Student: The target is an N-acetyltransferase from a Candidatus Bathyarchaeota archaeon, with this sequence: MCRMITPLAGEVVIKYAEPENLPSIIEINRSELPENYPPSFFMDLLERFPNYFLVAVLAQTGEVVGYVMCRIEVGFPSEGGFSVVRKGHIVSLAVKKQFHGRGVGAILMKSVLDEMIRNSIDESFLEVRISNENAIRLYRKLGYEVVREIPHYYLDGTSGLLMVKKLR

The starting minibinder is: EEDEEEEEEEEKKLLRQAALYQKQFKKTLSKFKKASKAARKSGKGSKSSRRYLINLLAELISLRDKLREIKDEHRKARKKRYYRQQ

Folding the sequences together gives this model.
């Protein structure tokens, strides 16, 4: 029985990921992103943070076309300070290329951010390639701001941007 | 003529190889789905059950990589025949 997080009339539905989705999720990750995690990592996040691991599926077929997976951690604010806060880390977000430009990534992100807000998470953060202008634009529209550059963060030597959104 | 016939046989061999890997992929995917449903129903996540599922996922990844390689080699073989027919 699938539970809808954000109802979408006609085409794409957001659901909590289930173990049966993992083959599809991993295939999307390996097709769309250079950051490829071992299967154990996907299982860890699904087991530990099930409410923050979402899939976008076609309503008619059940085909997985995108996912977002996150972890929740306790630490200090990403922008500085010594208060102890709960942080939602967007670990990975990917959408099949043929579904780009339809707002699927935005809906996945909005749905998981709504989940974080419902659970009193204080901020969300992510890393993004400095060259990924489309993703940076998306994250800015969702309220993320660049906090700093992380030199040579990615294995290919590309710098990353740390982006943060205050939820509270 | 001999080169063209040899290339056509190589193309057929690649497609036969792909069919075998695709059959194994479907079988492994079925095993994964069955095992993950069984693990969820029991409500118990044993280390051996988890390891089995992880191994099946790794096998699916390996099989997909092999299929991608065969697809690339098939594309190269077809491209050779196409240029020769011009």
């Amino acid at each position: 029985m699938c539970r809808m997080i954000t109802p979408l009339a006609g085409e794409v539905v957001i659901k909590y990921a289930e173990p049966e989705n993992l083959p599809s999720i991993i295939e999307i990750n390996r097709s769309e992103l250079p950051e490829n995690y071992p299967p154990s990592f996907f299982m860890d996040l699904l087991e530990r943070f099930p409410n923050y691991f979402l899939v976008a599926v076609l309503a008619q077929t059940g085909e997985v076309v995108g996912y977002v997976m996150c972890r929740i951690e306790v630490g200090f604010p990403s922008e500085g300070g010594f208060s102890v806060v709960r942080k939602g880390h967007i670990v990975s977000l990917a959408v099949k290329k043929q579904f780009h430009g339809r707002g699927v990534g935005a809906i996945l992100m909005k749905s998981v951010l709504d989940e974080m807000i419902r659970n009193s998470i204080d901020e969300s953060f992510l890393e993004v390639r400095i060259s990924n202008e489309n993703a940076i634009r998306l994250y800015r529209k969702l309220g993320y701001e660049v906090v700093r550059e992380i030199p040579h963060y990615y294995l290919d030597g590309t710098s990353g941007l740390l982006m943060v959104k205050k939820l509270r | 003529e001999e080169d063209e016939e040899e290339e056509e046989e190589e193309e057929k061999k690649l497609l036969r190889q792909a069919a075998l890997y695709q059959k194994q992929f479907k079988k492994t995917l079925s095993k994964f789905k069955k095992a993950s449903k069984a693990a969820r129903k029991s409500g118990k996540g044993s280390k051996s059950s988890r390891r089995y599922l992880i191994n099946l996922l790794a096998e699916l990844i390996s099989l997909r990589d092999k299929l991608r390689e065969i697809k690339d080699e098939h594309r190269k073989a077809r491209k050779k025949r196409y240029y020769r027919q011009q």

Tutor: Every structure and binding outcome here is a computed prediction, not a measurement.

Student: What happens with L57I and A58M, in the binder's second helix?

Tutor: Predicted binding is reduced. Neither the starting design nor this variant has a reliable placement on the target, so contacts cannot explain the drop. The starting design stays as the parent, the best so far.

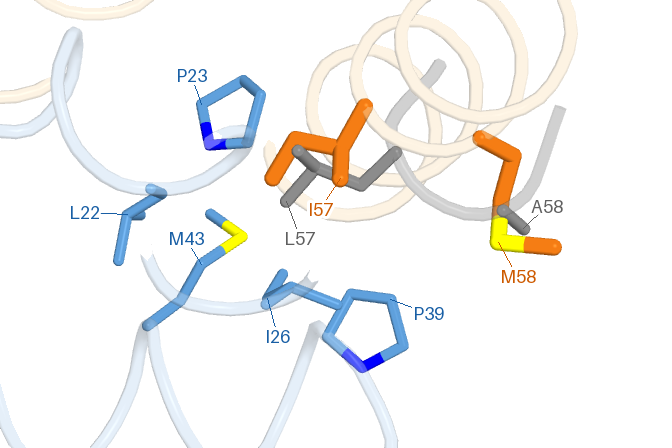
L57I and A58M beside target Leu22, Pro23, Ile26, Pro39 and Met43, with old side chains gray, new ones orange and target residues blue. Only one of the repeated predictions is pictured each time, with dashes for its possible hydrogen bonds; the description keeps to bonds found in a majority of the models.

Student: And R50Y with I54T, on the same helix?

Tutor: The pair is predicted to destabilize the complex and is dropped. It removes a positive charge and makes a hydrophobic position more polar, but with the placement still uncertain, neither change can be blamed.

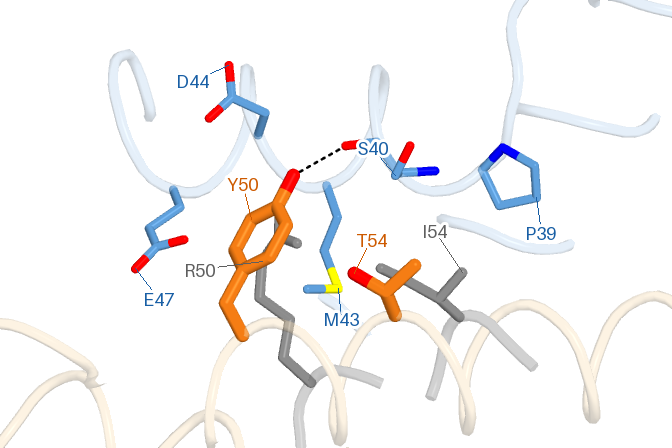
R50Y and I54T with target Pro39, Ser40, Met43, Asp44 and Glu47.

Student: What about R40I in the first helix, with A58S and R64I in the second?

Tutor: Predicted binding is essentially unchanged. Trading two arginines for isoleucines and adding a small hydroxyl group yields no dependable binding mode, and the parent stays.

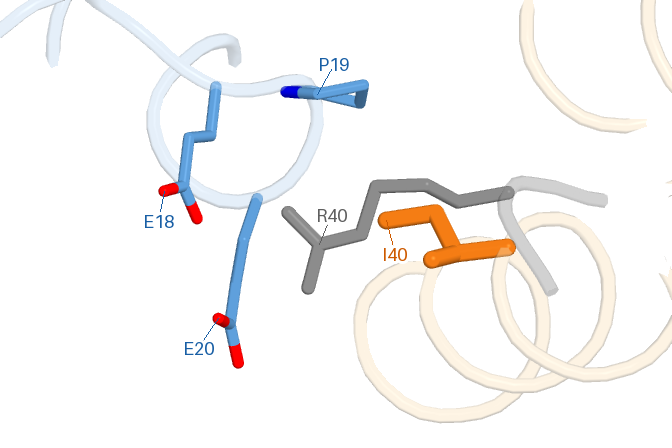
R40I with target Glu18, Pro19 and Glu20.

Student: How do I54L and R68M fare?

Tutor: Predicted affinity stays about level, so neither is carried forward. The model does now settle on a pose, in which binder Leu54 rests against target Pro39, Ser40 and Met43, while Met68 makes no lasting contact. A defined pose alone need not mean better predicted binding.

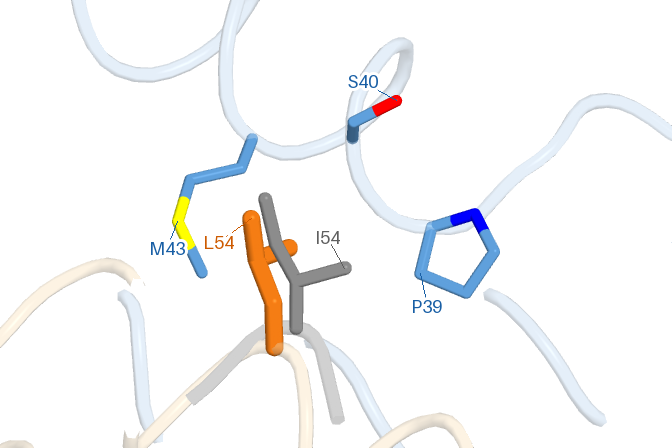
I54L with target Pro39, Ser40 and Met43.

Student: What do A58E and L60M do?

Tutor: They are predicted to stabilize the complex, and this becomes the parent. Where the starting design had no trustworthy pose, binder Glu58 now lies against target Pro39 and Met60 against target Pro23. Proline rings offer nonpolar surface, which may suit methionine and the carbon stem of glutamate, though the two changes cannot be credited separately.

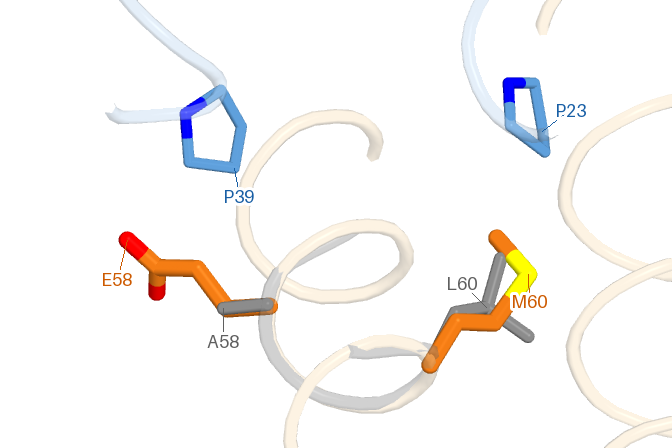
L60M and A58E with target Pro23 and Pro39.

Student: Next come L53M, R68M and K71Y, all in the second helix.

Tutor: Predicted affinity increases, and all three are kept. Binder Arg68 sat near target Arg30, so the neutral methionine may relieve repulsion, although binder Arg64 now approaches that same arginine while gaining a hydrogen bond to target Ser31. Met53 only grazes target Met43, which Leu53 packed against, and position 71 has no steady contact before or after. The contacts explain the gain only partly.

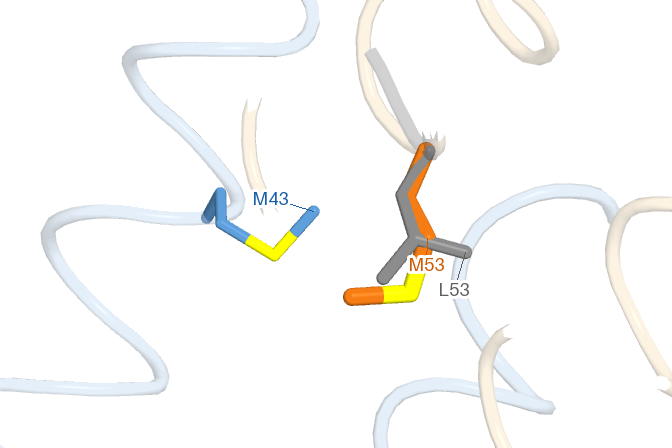
L53M with target Met43.

Student: What about L29R in the first helix, together with M53K?

Tutor: Predicted binding is reduced, so the parent stands. Binder Leu29 covered target Pro23, whereas Arg29 finds no stable partner, and binder Ser36 loses its contact with target Pro19. Lys53 does lie against target Met43, more than Met53 did. Losing nonpolar contact along the first helix plausibly outweighs that.

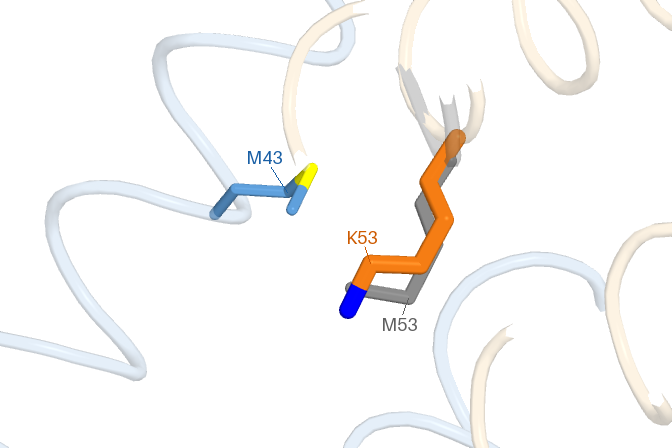
M53K with target Met43.

Student: And M53Y, I61F and R64H?

Tutor: Predicted affinity decreases sharply, no reliable pose remains, and the set is dropped. In the parent, binder Ile61 fits against target Ile26, Arg30 and Pro39, while Arg64 forms a salt bridge with target Glu27 and a hydrogen bond with target Ser31. Phenylalanine may crowd the first site, and histidine is shorter and mostly uncharged. With a ring also replacing Met53, the cause cannot be isolated.

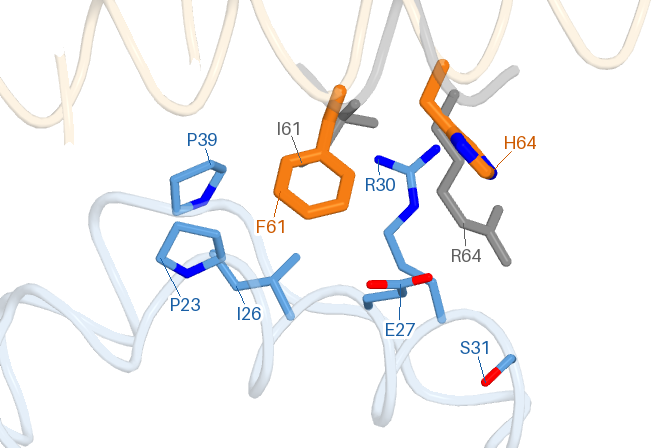
I61F and R64H with target Pro23, Ile26, Glu27, Arg30, Ser31 and Pro39.

Student: What follows from F32L and I54F, one on each helix?

Tutor: They are predicted to destabilize the complex severely and are discarded. Binder Phe32 spanned target Pro19, Leu22 and Pro23, and Ile54 met target Ser40 and Met43; the variant has no convincing placement. Leucine may cover too little of the first patch, or phenylalanine may fit the second poorly. Hydrophobic residues are not necessarily interchangeable.

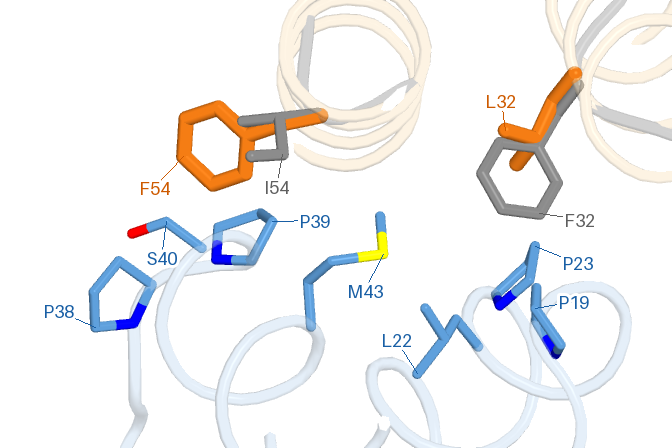
F32L and I54F laid onto the parent's pose, with target Pro19, Leu22, Pro23, Pro39, Ser40 and Met43.

Student: How about F32M with R64K?

Tutor: Predicted binding is greatly reduced, the pose becomes uncertain, and the parent is retained. Methionine lacks the flat ring that binder Phe32 lays against the target's prolines. Lysine keeps the charge of Arg64, but may not reach target Glu27 and Ser31 together. Both replacements of Phe32 accompany large losses, which suggests the ring matters, though neither came alone.

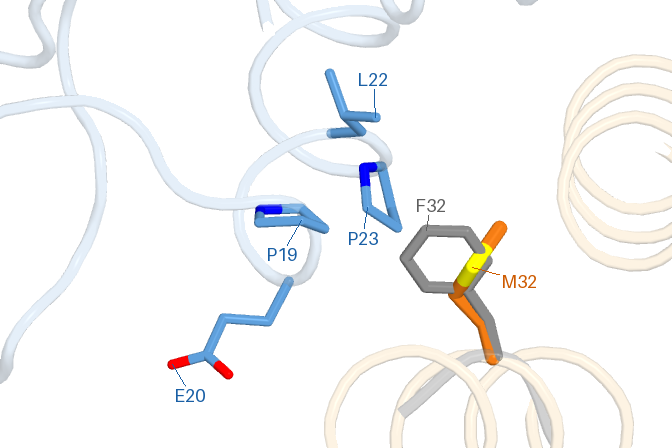
F32M laid onto the parent's pose, with target Pro19, Glu20, Leu22 and Pro23.

Student: What is the result of L29M, S36M and R64Y?

Tutor: A steep decrease in predicted affinity, with no dependable pose, so none is kept. Binder Leu29 and Ser36 sat against target Pro23 and Pro19 respectively, and longer side chains might disturb that fit. Tyrosine also cannot reproduce the salt bridge from binder Arg64 to target Glu27. Any of these could contribute.

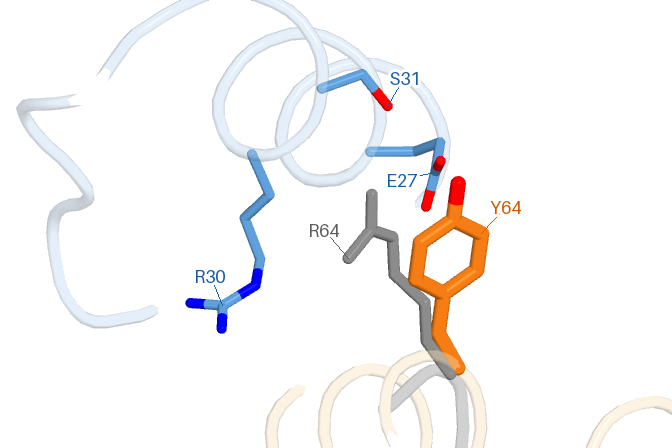
R64Y laid onto the parent's pose, with target Glu27, Arg30 and Ser31.

Student: And L29F with L57V?

Tutor: This pair is predicted to destabilize the complex strongly, and it is set aside. Binder Leu57 lies at the heart of the parent's interface, touching target Leu22, Pro23, Ile26 and Pro39. Valine is shorter and less favorable in a helix, so it may leave a gap, while Phe29 adds bulk where leucine met target Pro23. The variant's own placement is unresolved.

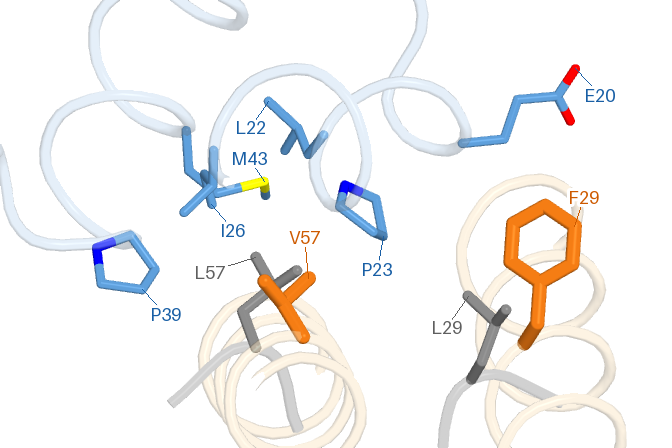
L57V and L29F with target Glu20, Leu22, Pro23, Ile26, Pro39 and Met43.

Student: What do S36Y, R50M and I54H give?

Tutor: Predicted binding is much reduced and the pose is no longer reliable, so the parent stays. Binder Arg50 touched target Met43 and formed salt bridges with target Asp44 and Glu47, which methionine cannot do. Histidine brings polarity where Ile54 met target Ser40 and Met43, and tyrosine adds bulk where Ser36 met target Pro19. The lost charge pairing is one likely contributor.

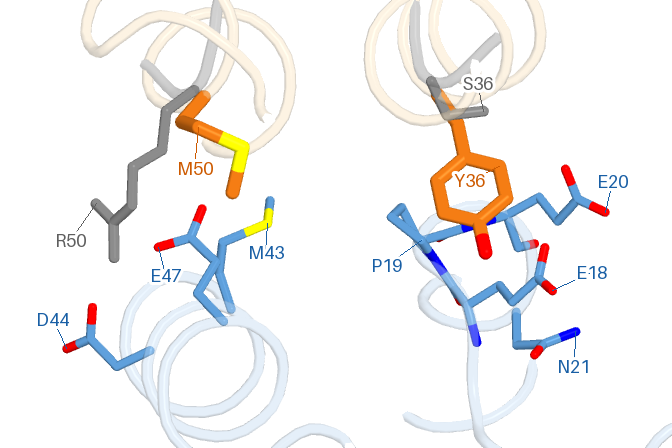
S36Y and R50M laid onto the parent's pose, with target Glu18, Pro19, Glu20, Met43, Asp44 and Glu47.

Student: What about L29V and R75D?

Tutor: Predicted binding is improved, making this the new parent. The binder shifts, with Val29 against target Glu20, where Leu29 had touched target Pro23. Binder Phe25 gains contact with target Glu20 and Pro23, and Phe32 trades target Pro23 for Met43. Binder Ser36 leaves target Pro19, and Arg40 loses its salt bridge to target Glu18. The smaller valine may permit this reseating, but Asp75 could also matter through overall charge, although that position has no steady contact in either design.

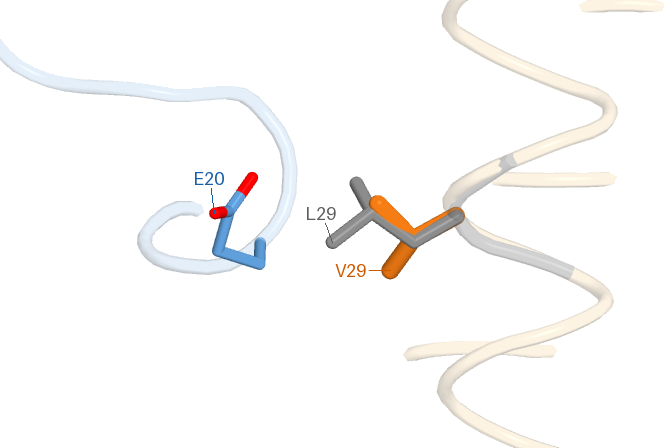
L29V with target Glu20, the previous binder laid onto the new pose.

Student: Now take L15E, S36Q, I54L and R64H.

Tutor: Together they are predicted to stabilize the complex, and all four are carried forward. Binder Leu54 adds target Pro39 to the Ser40 and Met43 that isoleucine touched. His64 stays against target Pro23 and Ser24, but hydrogen bonds to target Glu27, where arginine bonded to Ser24. Gln36 preserves serine's hydrogen bond to target Glu47, and position 15 remains without steady contact.

Elsewhere, binder Lys33 gains a salt bridge to target Glu18, Leu57 reaches target Met43 and Met60 reaches target Pro23, while Met53 loses target Met43 and Glu47. R64H was part of a large predicted loss earlier, so its effect may depend on the pose and accompanying changes.

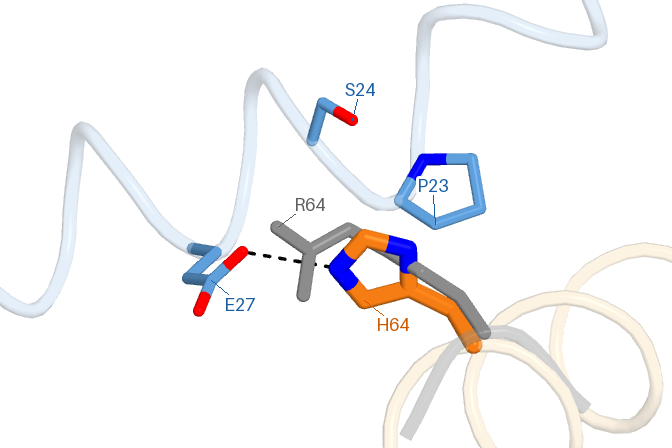
R64H with target Pro23, Ser24 and Glu27.

Student: How do K33L, I61K and H64L turn out?

Tutor: Predicted affinity decreases drastically, leaving no credible pose, and the parent is kept. Binder Lys33 paired with target Glu18 and Glu20, and His64 hydrogen bonded to target Glu27; leucine can do neither. Lys61 puts a charge where isoleucine nestled among target Pro23, Ile26 and Pro39. Each change appears to oppose the local chemistry.

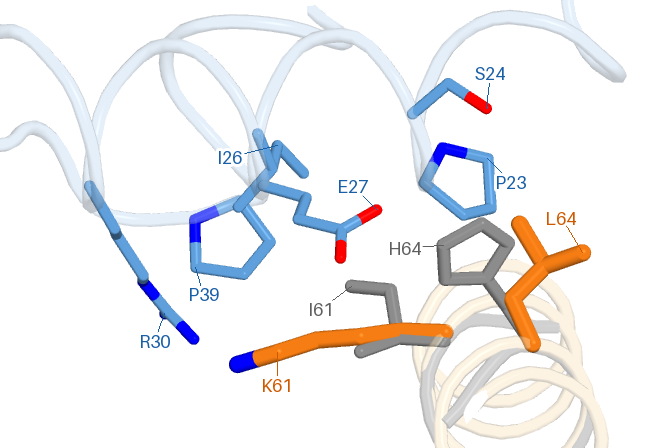
H64L and I61K laid onto the parent's pose, with target Pro23, Ser24, Ile26, Glu27, Arg30 and Pro39.

Student: And V29I, Q36L, R40E and L54F?

Tutor: Predicted binding is reduced, so these are dropped. Binder Gln36 and Arg40 both engaged target Glu47; now Leu36 lies against target Pro19 and Glu20, and Glu40 has no steady partner. The binder shifts, with Ile29 on target Pro23 instead of Glu20, and Phe32 leaving target Pro19 and Met43 for Pro23. Phe54 keeps the neighbors leucine had. Binder Arg50 picks up target Glu47, but apparently does not make up for the lost polar contacts.

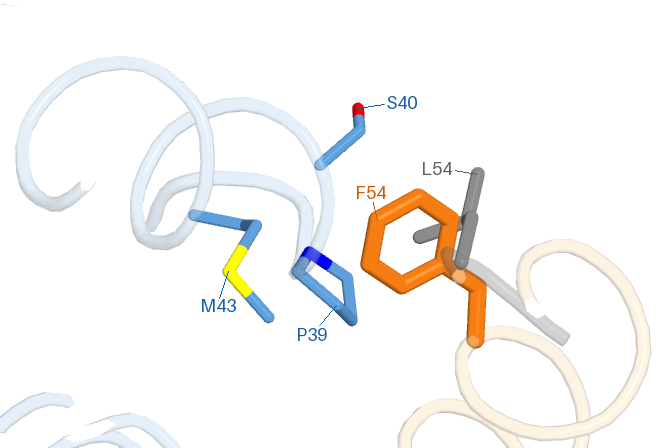
L54F with target Pro39, Ser40 and Met43.

Student: Which design is best overall?

Tutor: The parent formed by L15E, S36Q, I54L and R64H, which also carries L29V, L53M, A58E, L60M, R68M, K71Y and R75D. Its predicted binding is greatly improved over the start, with a confidently modelled interface. Its sequence is: EEDEEEEEEEEKKLERQAALYQKQFKKTVSKFKKAQKAARKSGKGSKSSRRYMLNLLEEMISLHDKLMEIYDEHDKARKKRYYRQQ

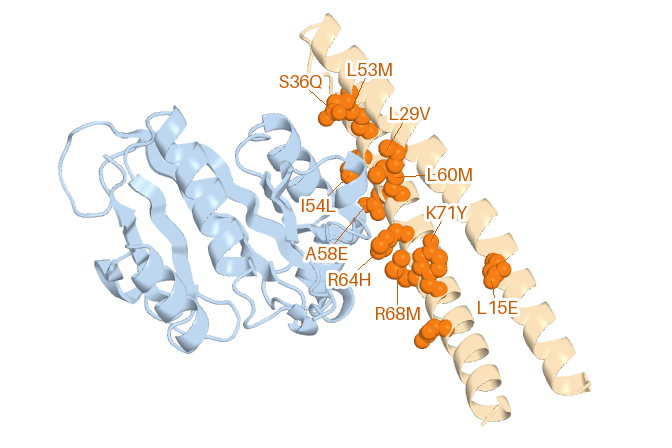
The final complex, with the target pale blue, the binder pale orange and side chains that differ from the start as orange spheres.

Student: So what does this target want from a binder?

Tutor: The predictions favor two helices covering the nonpolar patch of target Pro19, Leu22, Pro23, Ile26, Pro39 and Met43. The binder's first helix supplies aromatic rings at Phe25 and Phe32, with a small Val29 between them. The second supplies flexible or aliphatic hydrophobic side chains: Leu54, Leu57, Met60 and Ile61.

Around that patch, they favor positive charges and hydrogen bond donors facing the target's acids. Binder Lys33 meets target Glu18 and Glu20, Gln36 and Arg40 meet Glu47, Arg50 meets Asp44, and His64 meets Glu27.

They disfavor replacing Phe32, shortening Leu57, putting bulk or charge at binder positions 29 and 61, and stripping away the partners of those acids. Since the changes came in groups, these preferences are inferences from combinations.